The target was a YchJ family protein from Actinomycetes, possibly a single domain of it: SPTTKALYRERISAFVVGDAGYLLRTWHPATRPARLDVEGTADGPRWTGLEILTTTGGSAFHAEGTVAFRAHYTTADGPGVQEEHSRFLRHEGLWVYHSAL

The starting binder was a nanobody, numbered sequentially along its chain: QVQLVESGGGLVQAGGSLRLSCAASGIIFSFLVMAWYRQDPGKQRALVARIGRRGTTEYDDSVKGRFTISRDNAKNTVHLQMNSLKPEDTAVYYCNAELPLTGTEYWGQGTQVTVSS

Predicted structure:
């Protein structure tokens, strides 16, 4: 779904810059960590792209969705890739990140 | 596949030192918060030391001043320098990594540290 894709893009951006508040606000309470040490840096890996691989659910009629992503980065050792398969739930009317699958 | 491989454990006399190492592969290392945990028989794993992505450290009170956690992002390694060892430091020590974006944790297989009197 476009909504869960947009949320994931926003969460990667927050992770890169170290915005722990945004990550926590967009995290389902049932799975939200008690402690989140996000230390973003201008010198760290720079996010260069995101591929959406597959999706399930996540439309306006769903309470749940999953998205498989491939995030691309420039790192000190050259190009890097992080793959993720993530579950999203609707919580209080908004899509939030729940857990890695 | 993410892997964490510990090394450097062993038998040492009280007052001695050991240096534990953990090599990570299969993930962008600079994204990870790294830590060392210990496990005593019949108990849950307990945090010993943690080091953030920019090197911010946290220690259990019982090891402050004796243990130092460090990371080398160029070599994808984290270390625990263990000085002034006591018999009560005897435990299996585990390398731990956390990806803050997703909350995913990764664990090594553990390395035994035994401190004799």
């Amino acid at each position: 779904s476009p909504t869960t894709k947009a949320l994931y893009r926003e969460r990667i951006s927050a992770f890169v810059v170290g915005d722990a508040g945004y990550l926590l606000r967009t995290w389902h309470p049932a799975t939200r960590p008690a402690r989140l040490d996000v230390e973003g840096t201008a010198d760290g890996p720079r996010w260069t792209g995101l591929e959406i691989l597959t999706t399930t659910g996540g439309s306006a009629f769903h309470a749940e969705g999953t998205v498989a992503f491939r995030a691309h980065y420039t790192t000190a050792d050259g190009p890097g890739v992080q793959e993720e398969h993530s579950r999203f739930l609707r919580h209080e009317g908004l899509w939030v990140y729940h857990s890695a699958l | 596949q993410v892997q964490l491989v510990e090394s450097g454990g062993g038998l040492v006399q009280a007052g001695g030192s050991l240096r534990l190492s953990c090599a990570a592969s299969g993930i962008i290392f600079s994204f990870l918060v790294m830590a060392w945990y210990r496990q005593d028989p019949g108990k849950q794993r307990a945090l010993v030391a943690r080091i953030g992505r920019r090197g911010t450290t946290e220690y259990d009170d019982s090891v402050k001043g004796r243990f130092t956690i460090s990371r080398d992002n160029a070599k994808n390694t984290v270390h625990l320098q263990m000085n002034s060892l006591k018999p009560e430091d005897t435990a299996v020590y585990y390398c731990n990594a956390e990806l803050p974006l997703t909350g995913t944790e990764y664990w090594g297989q553990g390395t035994q540290v035994t401190v004799s009197s």

All structures and binding outcomes here are predictions from modelled interfaces, not measurements.

## Mutant 1: L99Q

Leu99, in the binder's CDR3, only grazed the target's Phe15, Gln82 and Glu84. The L99Q substitution left predicted affinity about the same. The glutamine settled against Phe15, apparently to little advantage, and the starting design remained the incumbent.

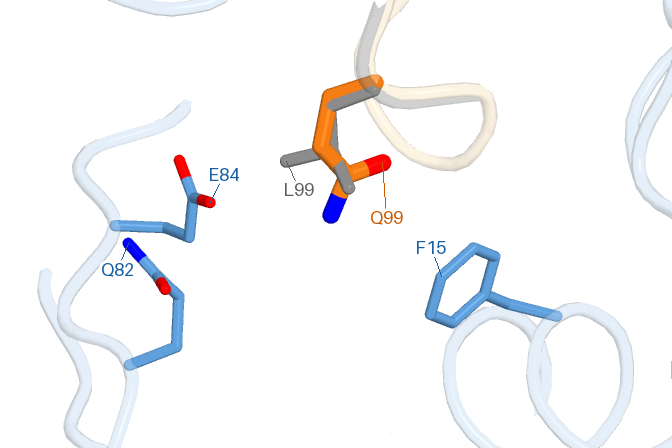
L99Q, with the old side chain in gray, the new one in orange, and target Phe15, Gln82 and Glu84 in blue. Each close-up shows one of several predicted models, with close polar atoms joined by dashes; the text follows the consensus of the predictions, so the two can differ.

## Mutant 2: F31Y

F31Y added a hydroxyl to a CDR1 ring that lay against the target's Phe15, Pro45 and Tyr73. The modelled hold on the target loosened. Tyr31 kept only Phe15, and binder Glu58 lost its salt bridge to target Arg35. The hydroxyl probably fitted poorly into this largely nonpolar patch.

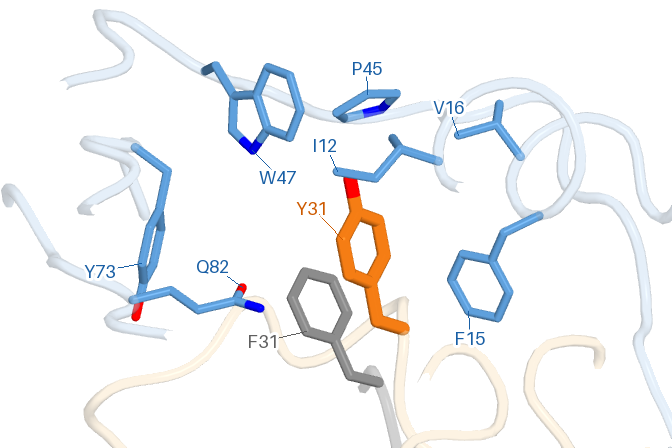
F31Y among target Phe15, Pro45, Trp47 and Tyr73.

## Mutant 3: S30D, G55D, P100L

Binder Ser30 rested on target Pro45, Gly55 in CDR2 brushed target Glu39, and Pro100 in CDR3 met target Phe15 and Val38. Against the incumbent, this mutant was predicted to bind far worse. It could not be placed reliably. New carboxylates near the target's acidic loop may have been repelled, though no substitution can be singled out.

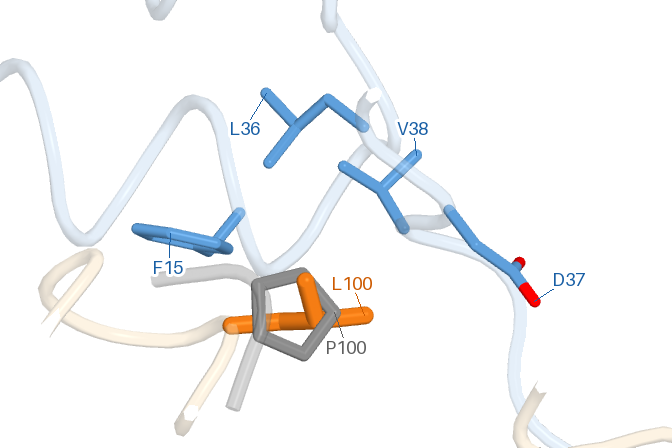
P100L beside target Phe15, Asp37 and Val38.

## Mutant 4: I27S

Ile27 in CDR1 leaned on the target's Gln82. The I27S substitution lowered predicted affinity. Serine hydrogen-bonded to target Tyr73 through both backbone and side chain, while binder Ile28 traded target Gly80 for Gln82. The new bonds presumably did not repay the loss of nonpolar surface.

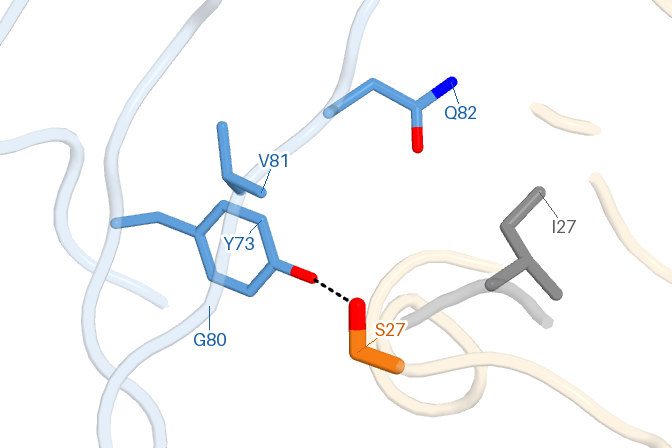
I27S near target Tyr73, Gly80 and Gln82.

## Mutant 5: I27L, T56Y, P100N

These substitutions spanned all three binder loops: Ile27 touched target Gln82, Thr56 hydrogen-bonded to target Glu39, and Pro100 met target Phe15 and Val38. The predicted hold became far looser. No dependable binding arrangement emerged, so there were no contacts to explain the loss.

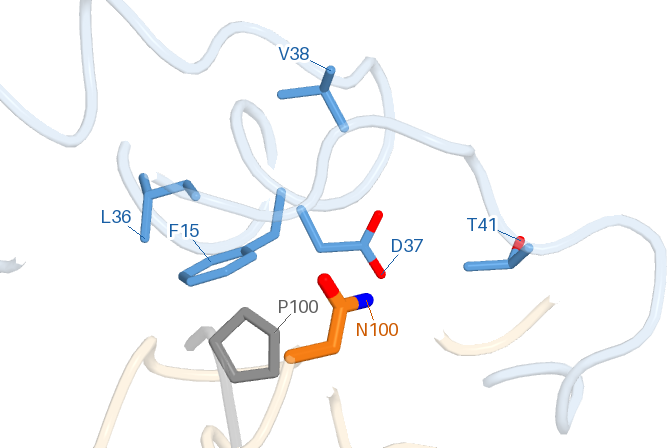
P100N with target Phe15, Asp37 and Val38.

## Mutant 6: S30V, R53W, L101M

Binder Ser30 contacted target Pro45, Arg53 in CDR2 lay along target Phe15 and Glu39, and Leu101 in CDR3 nestled against the target helix at Arg11, Ile12 and Phe15. The mutant was expected to bind far worse than the incumbent. Its position was uncertain; disturbing Phe15's partners in two loops at once may have been too much.

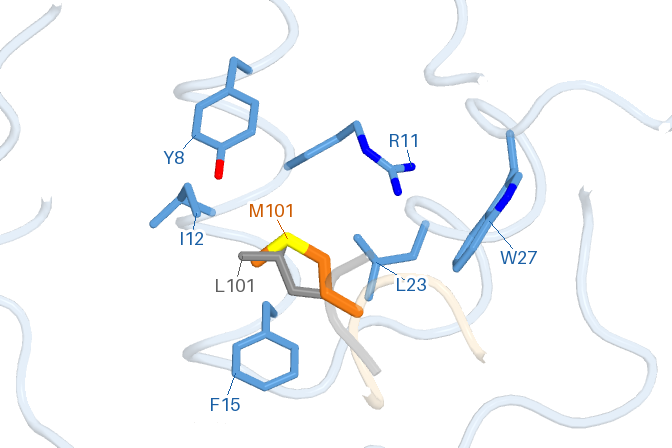
L101M against target Arg11, Ile12 and Phe15.

## Mutant 7: I27R, I28F, S30T

Within CDR1, Ile27 touched target Gln82, Ile28 fitted against target Tyr73, Thr75 and Gly80, and Ser30 met target Pro45. Together the substitutions sharply reduced predicted affinity. The model found no convincing placement. Each new side chain was larger, so crowding is plausible.

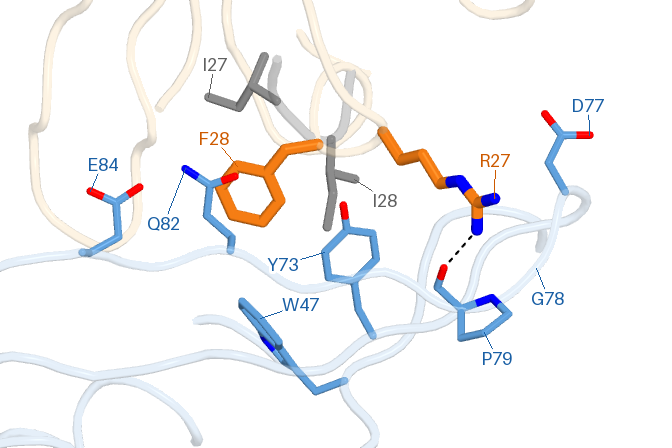
I28F and I27R near target Trp47, Tyr73 and Gln82.

## Mutant 8: L99Y

L99Y put an aromatic ring where the binder's leucine had scarcely reached target Phe15, Gln82 and Glu84. The modelled hold tightened, and this mutant became the incumbent. Tyr99 lay against Phe15 and Glu84 and hydrogen-bonded to the latter. Elsewhere, binder Ile28 and Phe31 picked up target Gln82, although binder Glu58 lost its salt bridge. Tyrosine seemed to suit this mixed site by offering both a broad nonpolar face and a far-reaching hydroxyl, a combination that leucine and glutamine lacked.

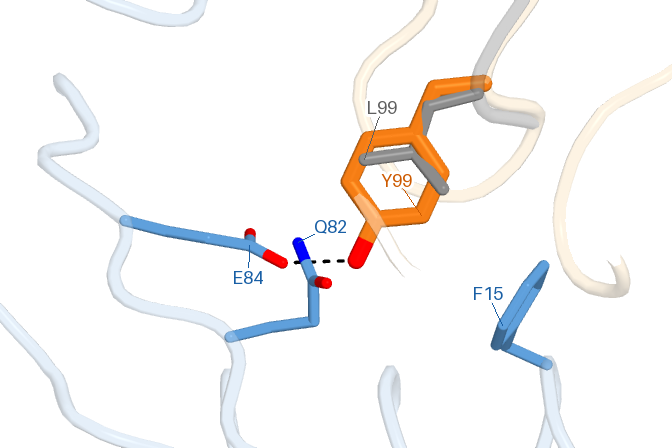
L99Y with target Phe15, Gln82 and Glu84.

## Mutant 9: I28T, T56V, Y99L

Binder Ile28 now contacted target Tyr73, Thr75, Gly80 and Gln82, while binder Thr56 and Tyr99 hydrogen-bonded to target Glu39 and Glu84, respectively. Compared with the new incumbent, the mutant was predicted to bind far worse. It had no trustworthy pose. Removing those hydroxyls while making position 28 smaller and more polar probably weakened several parts of the interface together.

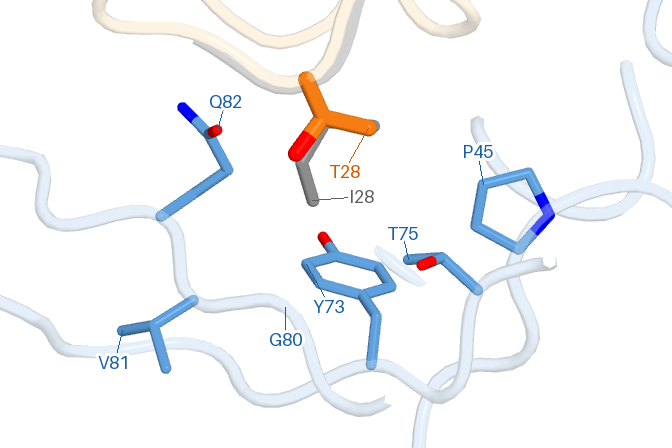
I28T laid onto the incumbent's pose, with target Tyr73, Thr75, Gly80 and Gln82.

## Mutant 10: L101Y

Binder Leu101 sat against target Arg11, Ile12 and Phe15, its backbone hydrogen-bonded to Arg11. The L101Y substitution greatly decreased computed affinity. Tyrosine kept those contacts and even reached target Tyr8 and Leu23, but binder Ile28 lost target Gly80 and Gln82. The local contacts do not explain the drop; perhaps the larger ring was accommodated at the expense of CDR1.

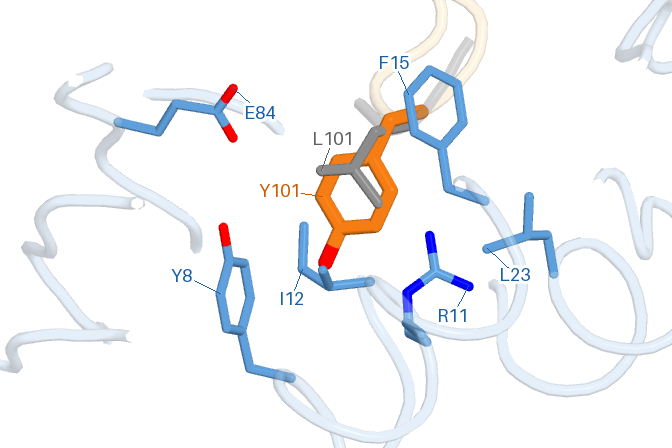
L101Y among target Tyr8, Arg11, Ile12, Phe15 and Leu23.

## Mutant 11: T56I, L101Y, G103K

In the binder, Thr56 bonded to target Glu39, Leu101 lay on the target helix, and Gly103 skimmed target Trp27. The predicted grip was much looser. The pose shifted, with Tyr101 reaching target Leu23 and Lys103 meeting target Trp27 and Pro33, while Ile56 had no lasting partner and CDR1 shed contacts. L101Y may have contributed, given its effect alone, and the other substitutions did not rescue it.

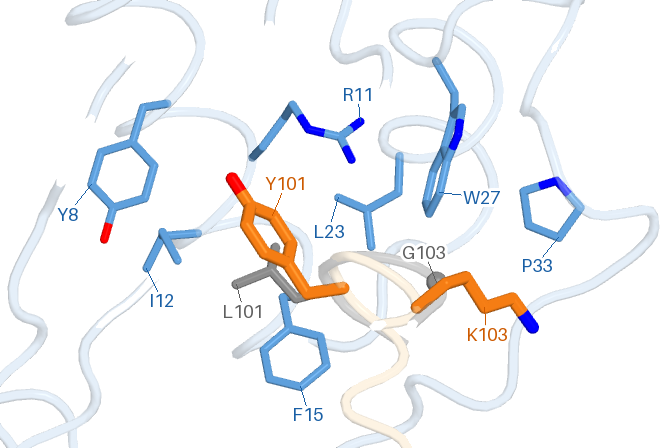
L101Y and G103K with target Phe15, Leu23, Trp27 and Pro33.

## Mutant 12: I28V, R50D, R54T

Binder Ile28 covered the patch around target Tyr73 and Gln82. In CDR2, Arg50 sat close to the like-charged target Arg35, and Arg54 ran along target Glu39, Gly40 and Thr41. The mutant was modelled as binding worse than the incumbent. Asp50 formed a salt bridge with Arg35, but Val28 retained only Tyr73, Thr54 hardly reached the target, and binder Phe31 and Arg53 left target Phe15. Lost packing apparently outweighed the improved charge pairing.

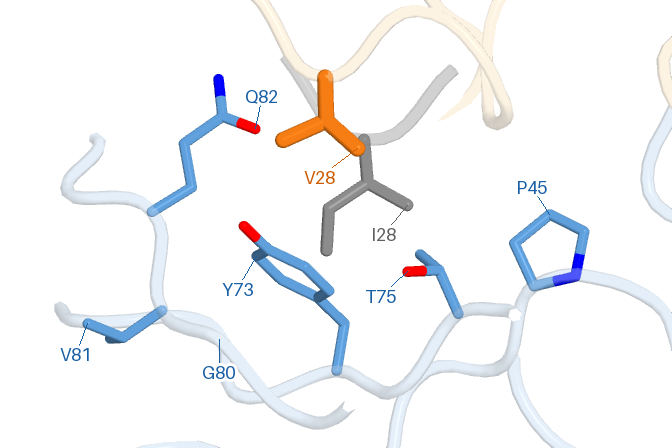
I28V beside target Tyr73, Thr75, Gly80 and Gln82.

## Mutant 13: R53Q, R54N, P100R

Binder Arg53 contacted target Phe15, Val38 and Glu39, its neighbour Arg54 followed the target loop from Glu39 to Thr41, and binder Pro100 touched target Phe15, Asp37 and Val38. The substitutions decreased predicted affinity. Gln53 and Asn54 hydrogen-bonded to Glu39, and Arg100 met target Leu36 and the backbone of Asp37. Neither position 53 nor 100 still covered Phe15, however, and CDR1 lost contacts, which together may account for the decline.

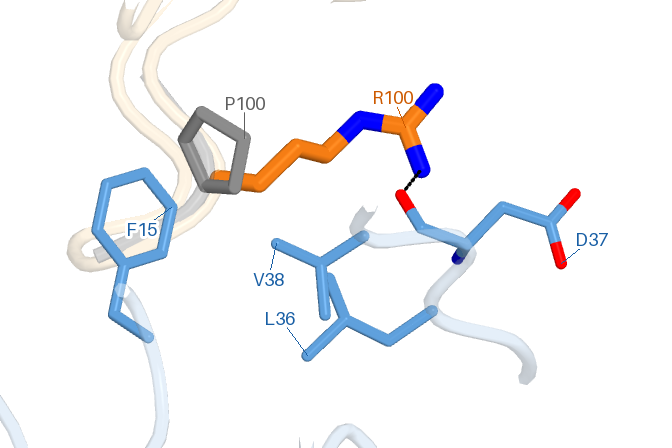
P100R with target Phe15, Leu36, Asp37 and Val38.

## Mutant 14: F31L

F31L replaced the binder ring lying among target Phe15, Pro45, Tyr73 and Gln82. The computed hold slackened. Leucine kept all of these except Gln82, and binder Arg53 no longer lay against target Glu39. Taken with F31Y, this suggested that the site preferred a full aromatic ring without a polar tip.

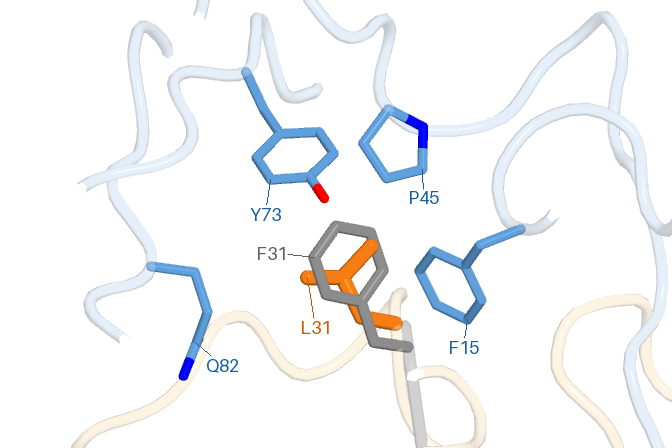
F31L among target Phe15, Pro45, Tyr73 and Gln82.

## Mutant 15: R50Q, Y99F, L101D

On the binder, Arg50 abutted target Arg35, Tyr99 bonded to target Glu84, and Leu101 covered target Ile12 and Phe15. Predicted binding was far worse than the incumbent's. The complex could not be modelled with confidence. Burying a carboxylate against the nonpolar helix face would be costly, and phenylalanine cannot make tyrosine's hydrogen bond, but these effects were not separated.

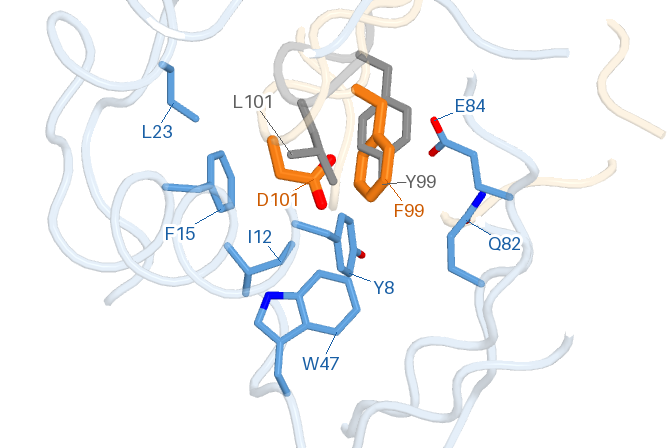
L101D and Y99F near target Ile12, Phe15 and Glu84.

## Mutant 16: M34I, T56S, Y99L

Met34 in CDR1 had no persistent target contact, binder Thr56 bonded to target Glu39, and binder Tyr99 engaged target Phe15 and Glu84. The combined change reduced modelled affinity. Ile34 stayed out of the interface and Ser56 preserved the bond, whereas Leu99 kept only Phe15 and binder Ile28 released target Gln82. Losing the tyrosine was the likeliest cause, in keeping with mutant 8.

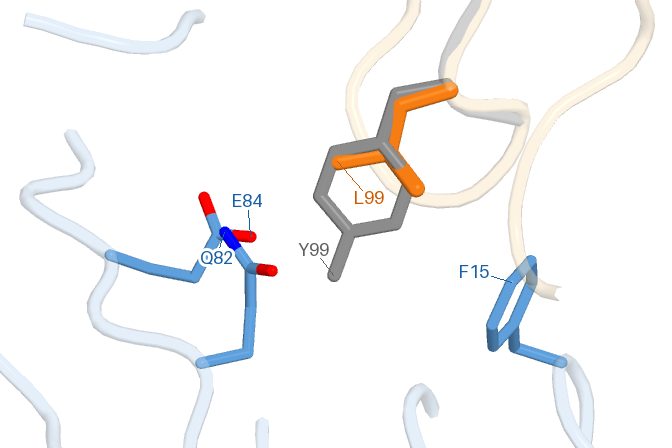
Y99L with target Phe15, Gln82 and Glu84.

## Mutant 17: R53K, P100R, T102R

Binder Arg53 touched target Phe15, Val38 and Glu39. In CDR3, Pro100 met target Phe15, Asp37 and Val38, while Thr102 engaged only target Tyr97. The predicted hold grew tighter, and all three substitutions were carried forward in a new incumbent.

Arg102 kept Tyr97 and extended across the target's strands, forming a salt bridge with Glu84, hydrogen-bonding to Ser86 and the backbone of His85, and touching Ala100. Lys53 retained Phe15 and Glu39 and bonded to target Thr41, and Arg100 bonded to the backbone of Asp37. Added positive charge plausibly suited this acidic surface. Arg102 had the most striking new contacts, but none of the substitutions was tested alone.

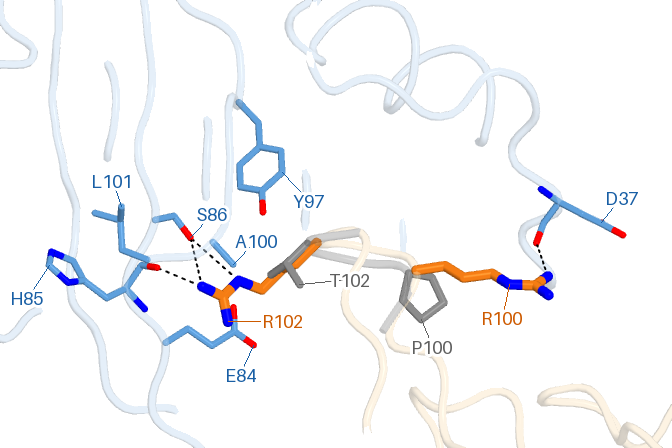
T102R and P100R with target Asp37, Glu84, His85, Ser86 and Tyr97.

## Mutant 18: I27Q, T56K, G103F

Binder Ile27 now rested on target Gln82 and bonded through its backbone to target Tyr73, while binder Thr56 and Gly103 made only glancing contact with target Glu39 and Trp27. The mutant was expected to bind far worse than the incumbent. No reliable pose was found, leaving the cause open, although a bulky ring in place of glycine might have distorted CDR3.

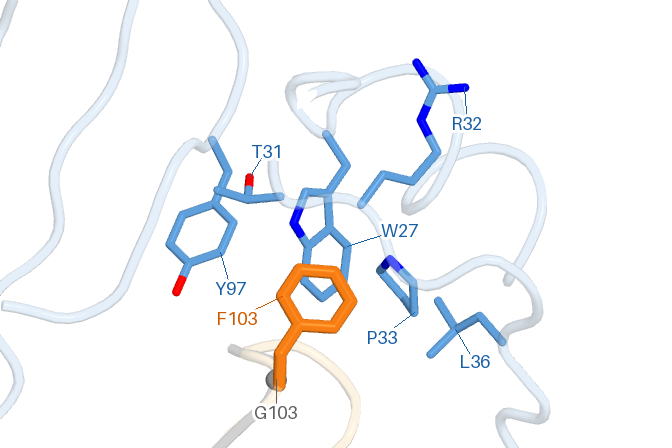
G103F laid onto the incumbent's pose, near target Trp27, Pro33 and Tyr97.

## Mutant 19: R54H

Binder Arg54 lay along target Glu39 and Gly40. The R54H substitution cut predicted affinity severely. The binder could no longer be placed with confidence. Histidine is shorter and mostly neutral, so it probably lacked the reach and charge that suited this acidic loop.

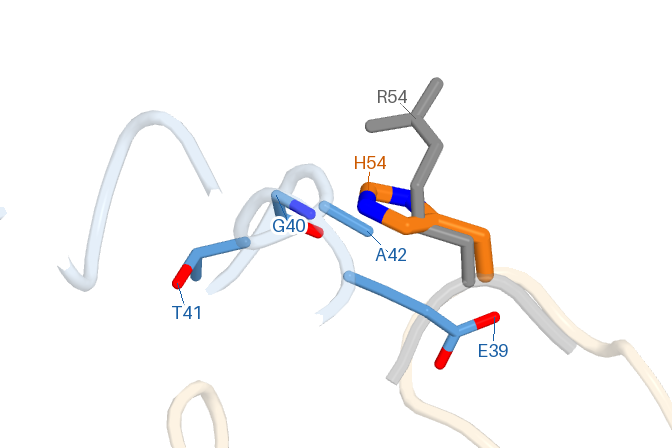
R54H laid onto the incumbent's pose, beside target Glu39, Gly40 and Thr41.

## The best design and what the predictions favored

Mutant 17 was the best overall, carrying R53K, L99Y, P100R and T102R. It had a confidently modelled interface and was predicted to bind far better than the starting design.

Its sequence was: QVQLVESGGGLVQAGGSLRLSCAASGIIFSFLVMAWYRQDPGKQRALVARIGKRGTTEYDDSVKGRFTISRDNAKNTVHLQMNSLKPEDTAVYYCNAEYRLRGTEYWGQGTQVTVSS

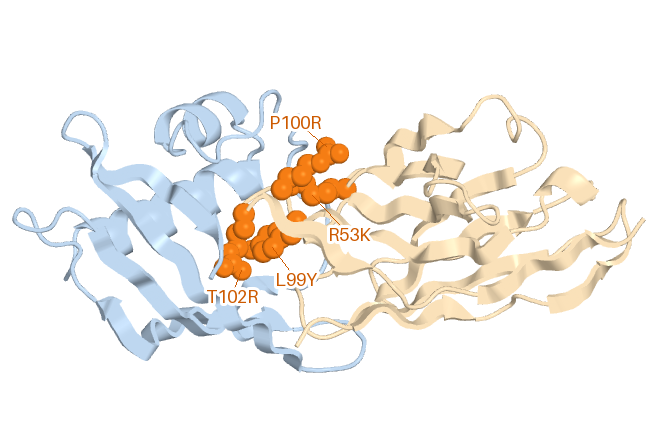
The final complex, with the target in pale blue, the binder in pale orange, and side chains that differ from the start as orange spheres.

The predictions favored a binder that surrounded the target's Phe15 with closely fitting side chains: phenylalanine at 31, leucine at 101, and a tyrosine at 99 that also bonded to target Glu84. Isoleucines at 27 and 28 were preferred against the target's strands at Tyr73 and Gln82.

Around that core, the models favored long, basic side chains. Binder Lys53 and Arg54 followed the target loop at Glu39, Arg100 reached the backbone of target Asp37, and Arg102 paired with target Glu84. The support for 53, 100 and 102 applied to them as a set, since P100R also appeared in a mutant predicted to bind worse.

The predictions argued against tyrosine or leucine at 31, serine at 27, tyrosine at 101 and histidine at 54. Every combination that replaced Ile28 also fared worse. Extra contacts at one position were a poor guide, because new hydrogen bonds, a salt bridge or a larger ring could each accompany weaker predicted binding when packing was lost elsewhere.